# Mutational analysis of a nanobody designed against a Sphingomonadaceae carph-isopro domain-containing protein

The target was a carph-isopro domain-containing protein from Sphingomonadaceae, and the sequence used may represent a single domain of it.

Target sequence: MSIRAVITECGGITALSRELGHRNPSTVQGWWDRETIPARWQRAVLAVCIKLGVKVDPLDLMPEEQAA

Starting nanobody (VHH, 126 residues): QVQLQESGGGLVMTGGSLRLSCAVSGRTSSIKSYAWFRQAPGKEREFVSGMILFFDYPYSADSVKDRFTISRDKTKNTVYLQMNSLKPEDTAVYYCAAQVRVIVSNVFKPSGYAYWGQGTQVTVSS

Computed backbone of the complex, before any changes:
Amino acid sequence: MSIRAVITECGGITALSRELGHRNPSTVQGWWDRETIPARWQRAVLAVCIKLGVKVDPLDLMPEEQAA
Amino acid sequence: QVQLQESGGGLVMTGGSLRLSCAVSGRTSSIKSYAWFRQAPGKEREFVSGMILFFDYPYSADSVKDRFTISRDKTKNTVYLQMNSLKPEDTAVYYCAAQVRVIVSNVFKPSGYAYWGQGTQVTVSS
């Protein structure tokens, strides 16, 4: 599952930004554009995924090279 | 391929504490998450606490999150459930469970777990 698919499962860029406590969507938009969630945010995104009960494998939060 | 065995259950007074242990053996490197479930007589097995191993991320059901803590000792291949401020409604058989593939939407469901222990009884008396 791609990073964009993960963000979509969490309700999209704006909704995920709100769940993370961001004031605007630009940070998550950047993750979408680059298809990468920085390591320092991966646990916070995981927490949102668990809260929302979305169909995501936690390993999908990482770049493919890290997941190998 | 994976075997789980719980211990540490018993009888305890309201307000007391217990620590449950889950000894894990077999192909432990394949395990991606652990969870504790419980089942009271006449009720369905319900989620208590879990941990996503890669992220070292613990999480708990709202009803116990202030009182129960899941943890593990990587060197001993053991998972723990520390239960504090116990209440009669915590009386149940407690089960340790493991996933080798995690889908977050399934982490609260018994059907999401491939391996189970035989359970340990916890009885909280007033």

The site on the target comprised helical residues Q42, R43, L46, A47, C49, I50, P58, L59 and L61, together with loop residues G53 to D57 and M62. The nanobody approached it through CDR2 and CDR3. Numbering is sequential along each chain and follows no antibody scheme.

Every structure and effect reported here was computed, not measured. Each trial introduced mutations into the working design, the best nanobody up to that point, and was compared with it.

## Trial 1: Y57K

In the presence of Y57K, in CDR2, predicted binding to the target appeared greatly diminished. Y57 had rested on target L46, A47 and I50, whereas the lysine variant could not be placed reliably on the target. A flexible, charged side chain was probably a poor substitute for a broad ring over this nonpolar helical surface. The starting nanobody remained the working design.

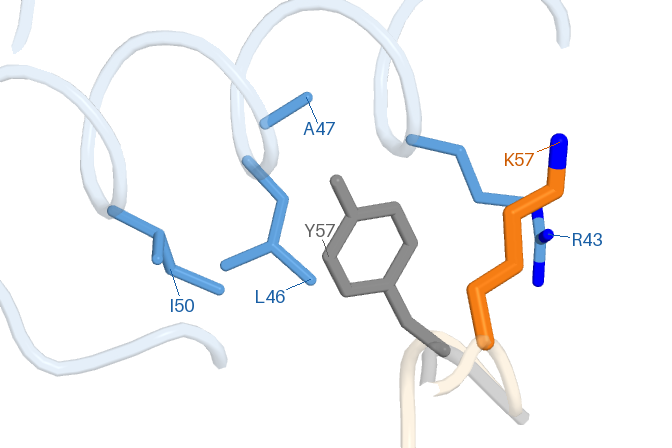
Y57K overlaid on the earlier pose beside target R43, L46, A47 and I50, with the old side chain in gray, the new one in orange and target residues in blue. Here and below, any dashes link polar atoms that lie close in one sampled model; the description keeps to bonds found in a majority of the models.

## Trial 2: V102L

The CDR3 mutation V102L made the nanobody's predicted hold on the target much looser. V102 had lain against target P58, and with leucine no dependable complex emerged. Since both residues are hydrophobic, the loss may have reflected shape: leucine is longer and branches farther from the backbone. Valine was retained.

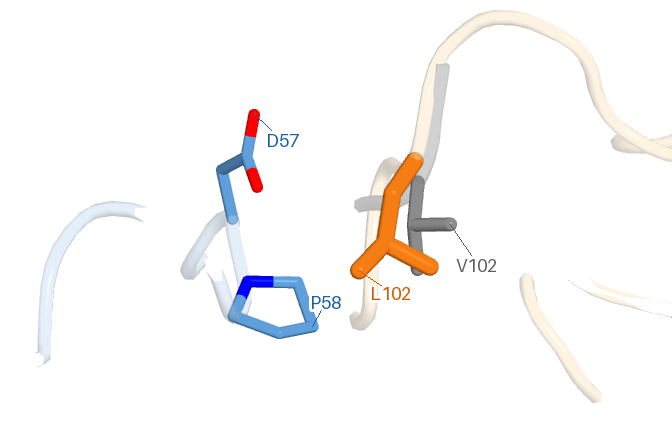
V102L overlaid on the earlier pose, with target D57 and P58.

## Trial 3: Y59N and R101W

Pairing Y59N in CDR2 with R101W in CDR3 gave a large loss of predicted affinity. Y59 had contacted target I50, while R101 had no persistent contact with the target. The variant's binding position was uncertain. Asparagine offers little nonpolar surface to an isoleucine, and tryptophan could have disturbed CDR3, but the two effects could not be separated. Neither mutation was kept.

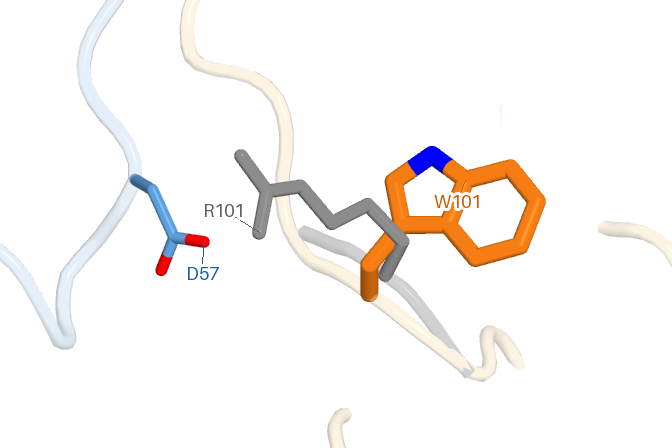
R101W overlaid on the earlier pose, with target D57.

## Trial 4: F55Q

With F55Q included in CDR2, the nanobody was expected to underperform the working design by a wide margin. F55 had nestled among target Q42, R43, L46, P58 and L61, with a backbone hydrogen bond to R43. The glutamine variant yielded no trustworthy binding geometry. Its polar amide presumably could not replace the ring against the target's leucines and proline, and the mutation was discarded.

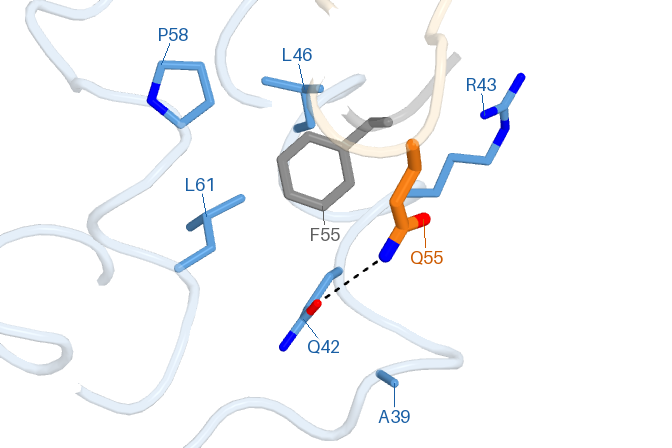
F55Q with target A39, Q42, R43, L46, P58 and L61.

## Trial 5: D56Q

Set against the working design, the CDR2 variant D56Q was indistinguishable in predicted binding. Aspartate and glutamine both supported a backbone hydrogen bond to target R43. The negative charge therefore seemed dispensable, despite the neighbouring arginine. With no advantage shown, D56 stayed.

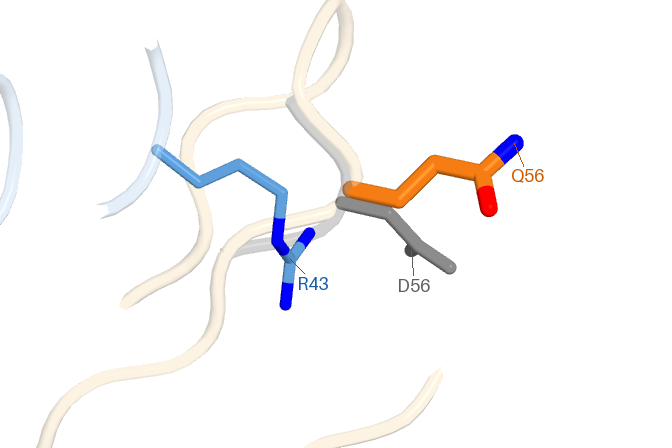
D56Q with target R43.

## Trial 6: F55L and F108K

In the presence of F55L in CDR2 and F108K in CDR3, modelled binding appeared essentially unaffected. L55 kept the contacts with target Q42 and R43, including the backbone hydrogen bond, but no longer reached L46, P58 or L61. K108 only grazed target I50, against which F108 had packed.

Elsewhere, nanobody I52 gained contact with target I50 and nanobody F54 with target P58, while D56 lost its hydrogen bond to R43. Gains and losses may have offset one another, leaving each mutation's contribution unresolved. The working design was unchanged.

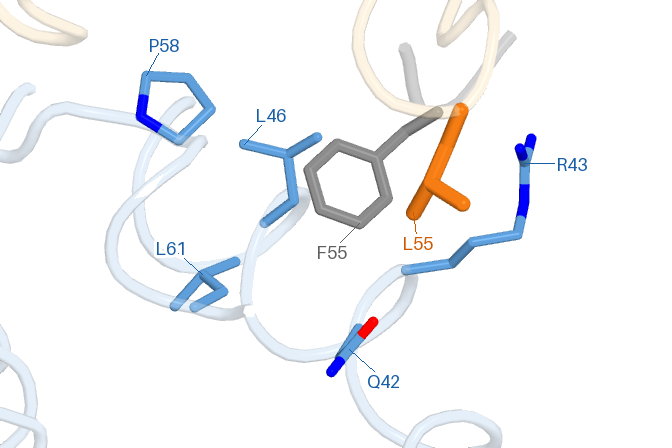
F55L with target Q42, R43, L46, P58 and L61.

## Trial 7: D56S and R101M

Together, D56S in CDR2 and R101M in CDR3 sharply loosened the computed hold on the target. D56 had made its backbone hydrogen bond to target R43, R101 had made no lasting contact, and the variant had no well-defined pose. Both trials that replaced R101 fared badly, so it may have supported the loop or supplied useful charge. Each included a second mutation, however, and serine could equally have been responsible here. Both original residues were retained.

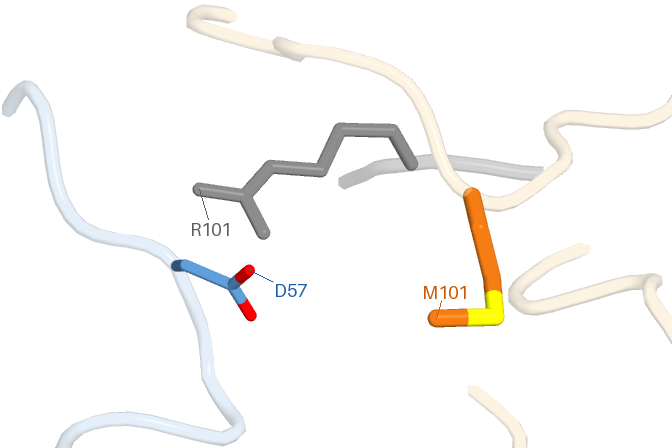
R101M overlaid on the earlier pose, with target D57.

## Trial 8: I52V and Y59M

The CDR2 pair I52V and Y59M brought a steep loss of predicted affinity. I52 had touched target L46 and P58, and Y59 had touched I50. No reliable complex was obtained for the variant. Valine removed a methylene group and methionine replaced a rigid ring with a flexible chain, so either could have weakened the packing while remaining hydrophobic. The pair was dropped.

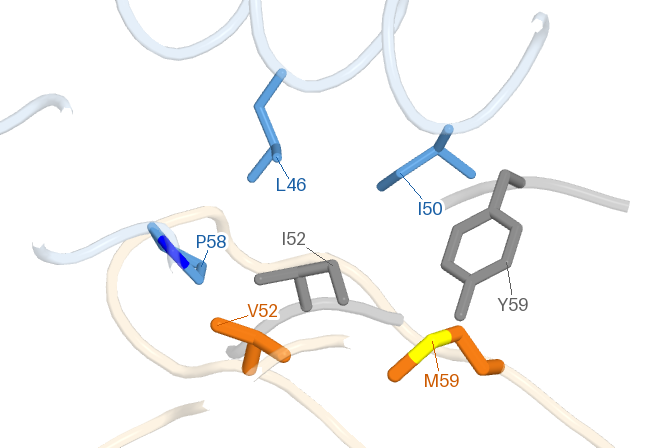
I52V and Y59M with target L46, I50 and P58.

## Trial 9: F54I and V102R

Carrying F54I in CDR2 and V102R in CDR3, the nanobody was predicted to fall far short of the working design. F54 had covered target L59 and M62, and V102 had met P58; the variant's placement was unresolved. Because even leucine had been poorly tolerated at position 102, the long, charged arginine was the likelier cause, although this trial did not isolate it. The pair was not adopted.

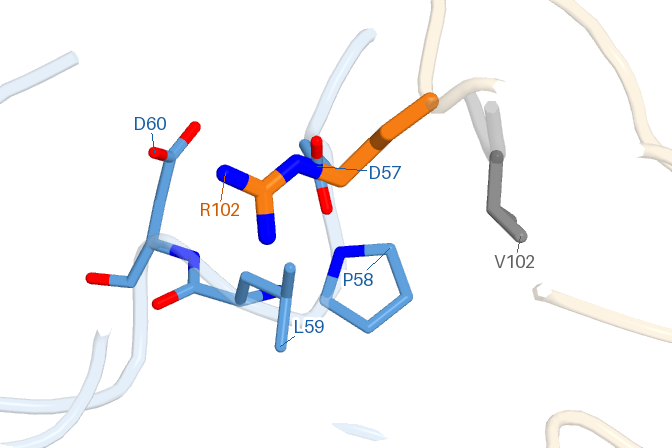
V102R overlaid on the earlier pose, with target D57, P58, L59 and D60.

## Trial 10: F54G and F108L

Compared with the working design, the variant with F54G in CDR2 and F108L in CDR3 was markedly inferior in computed binding. Glycine removed the side chain that had contacted target L59 and M62, and leucine replaced the ring beside target I50. No convincing pose resulted. Lost packing and a more flexible CDR2 were plausible causes, but leucine may also have contributed. The starting nanobody was again retained.

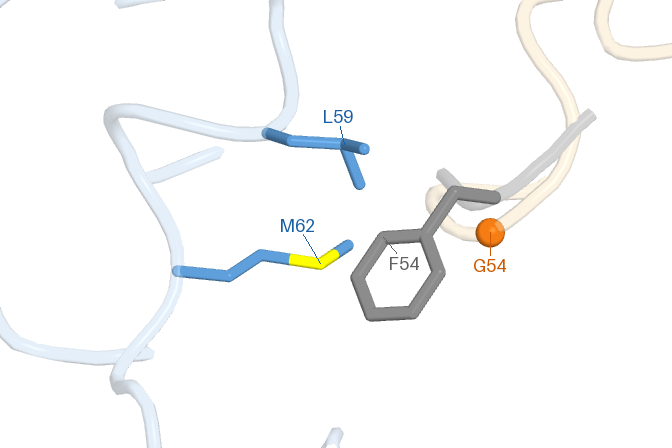
F54G with target L59 and M62.

## Trial 11: N106E

In the presence of N106E, in CDR3, predicted binding appeared enhanced. Neither asparagine nor glutamate contacted the target consistently, so direct contacts did not explain the gain. An effect on loop conformation or longer-range electrostatics was possible. This variant became the working design.

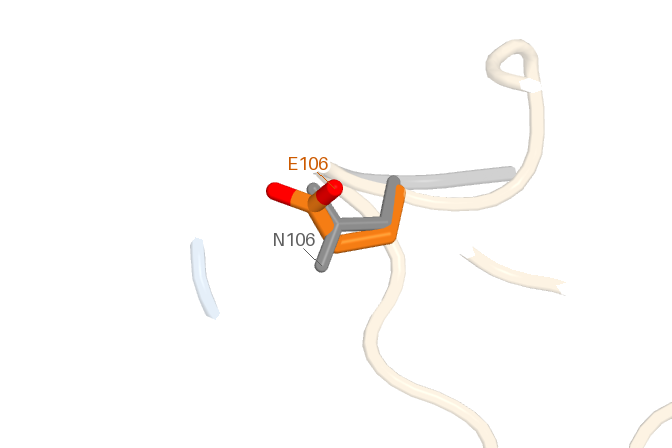
N106E, with no target residue close enough to be drawn.

## Trial 12: F108K

Adding F108K to the E106 design tightened the predicted hold on the target. F108 had packed against target I50, which lysine scarcely reached, while nanobody V104 gained side-chain contact with target V56. A water-compatible residue at this margin may have let CDR3 settle more favorably. The result also hinted that F55L had masked a benefit in trial 6, although that background lacked E106. K108 was carried forward alongside E106.

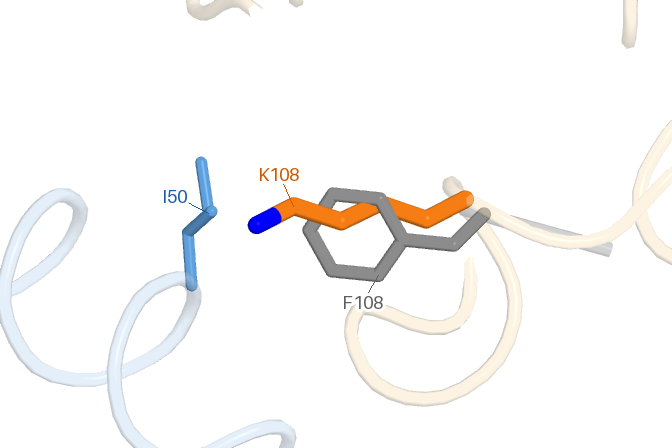
F108K with target I50.

## Trial 13: K108L

Changing the same position again, K108L, caused a large loss of predicted affinity. Like lysine, leucine merely brushed target I50. Nanobody S105 picked up contact with target K55, and V107 with I50, so the contacts did not account for the decline. Lysine had now outperformed both phenylalanine and leucine, suggesting that this position preferred a charged or polar side chain. K108 stayed.

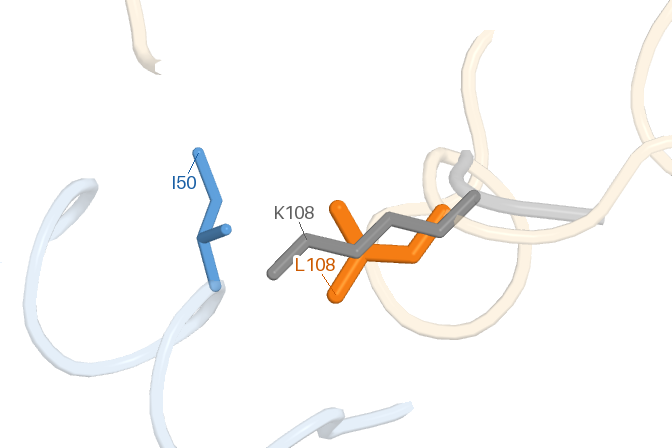
K108L with target I50.

## Trial 14: Y59W

With Y59W included in CDR2, the nanobody was expected to underperform the working design. Tryptophan contacted target I50 just as tyrosine had, and found no additional partner. The contacts gave no clear explanation, though the larger ring may have fitted less well or the hydroxyl may have been missed. Y59 was retained.

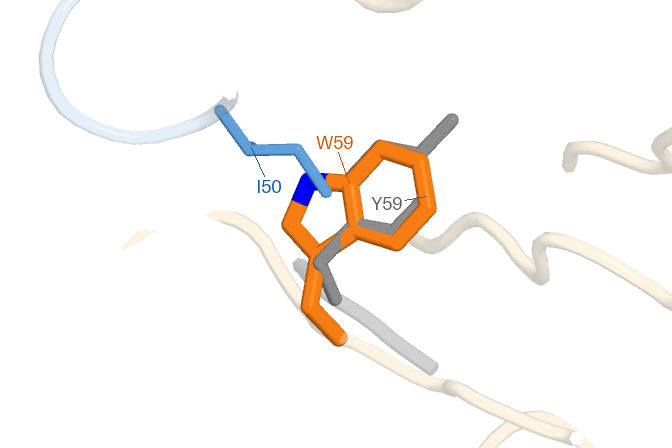
Y59W with target I50.

## Trial 15: F54I and I103M

Set against the working design, the variant with F54I in CDR2 and I103M in CDR3 was superior in predicted binding. I54 preserved the contacts with target L59 and M62 and added P58. M103 reached target K55 and V56, whereas I103 in the working design had touched only K55. Nanobody F55 also gained contact with target M62, and S105 with K55.

The compact isoleucine and flexible methionine may have allowed closer seating of the loops, but neither could be credited alone. The tolerance of I54 here strengthened the suspicion of V102R in trial 9. Both mutations joined the working design.

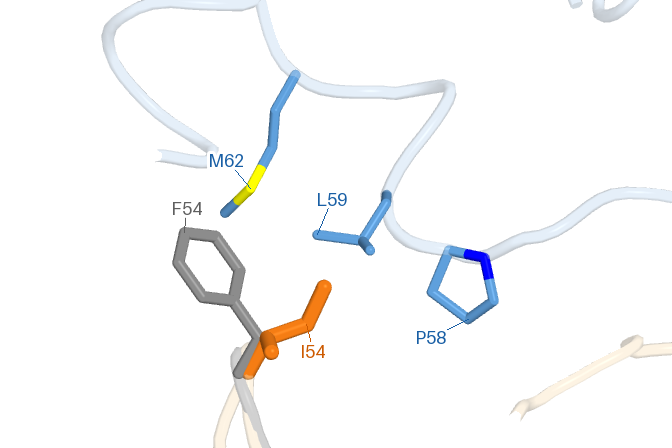
F54I with target P58, L59 and M62.

## Trial 16: I52F

In the presence of I52F, in CDR2, modelled binding appeared strongly diminished. Phenylalanine kept the contacts with target L46 and P58 and added I50, while nanobody Y57 gained contact with target R43. However, F55 lost contact with target P58, and D56 lost its backbone hydrogen bond to R43. The bulky ring probably displaced its CDR2 neighbours, and I52 was retained.

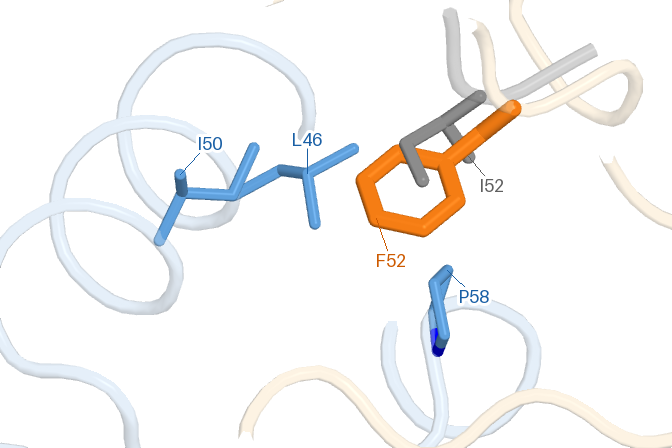
I52F with target L46, I50 and P58.

## Final design and the target's preferences

The best design overall came from trial 15 and carried F54I, I103M, N106E and F108K. Its interface was modelled with confidence, and its predicted binding was far better than that of the starting nanobody.

Final sequence: QVQLQESGGGLVMTGGSLRLSCAVSGRTSSIKSYAWFRQAPGKEREFVSGMILIFDYPYSADSVKDRFTISRDKTKNTVYLQMNSLKPEDTAVYYCAAQVRVMVSEVKKPSGYAYWGQGTQVTVSS

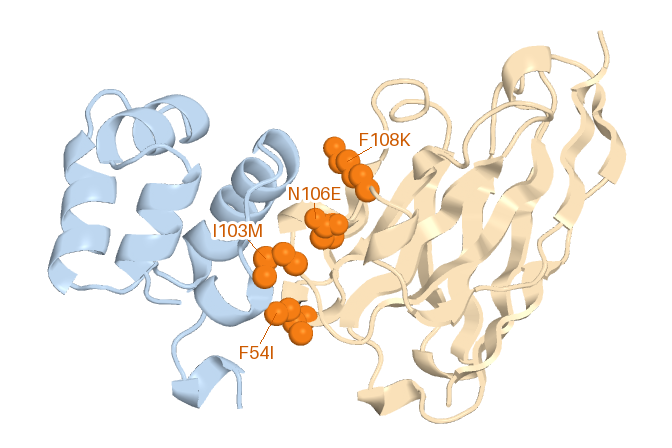
The final complex, with the target in pale blue, the nanobody in pale orange and side chains that differ from the start as orange spheres.

The predictions favored closely fitted nonpolar side chains over the target surface formed by L46, I50, P58, L59, L61 and M62. In CDR2, this meant isoleucine at 52, a hydrophobic residue such as isoleucine at 54, phenylalanine at 55 and tyrosines at 57 and 59. Position 56, with its backbone hydrogen bond to target R43, accepted aspartate or glutamine.

In CDR3, they favored a small valine at 102 against target P58, and methionine at 103 in combination with I54. V104 packed against target C49, I50, V56 and P58, and V104 and S105 formed backbone-to-backbone hydrogen bonds with target V56 and V54, respectively, although neither was mutated. At the periphery, charged E106 and K108 were preferred, and R101 seemed prudent to keep.

The predictions disfavored lysine at 57, glutamine at 55, added bulk at 52, 59 or 102, and leucine at 108. Extra contacts alone did not ensure better predicted binding, particularly when they came at the expense of existing CDR2 interactions.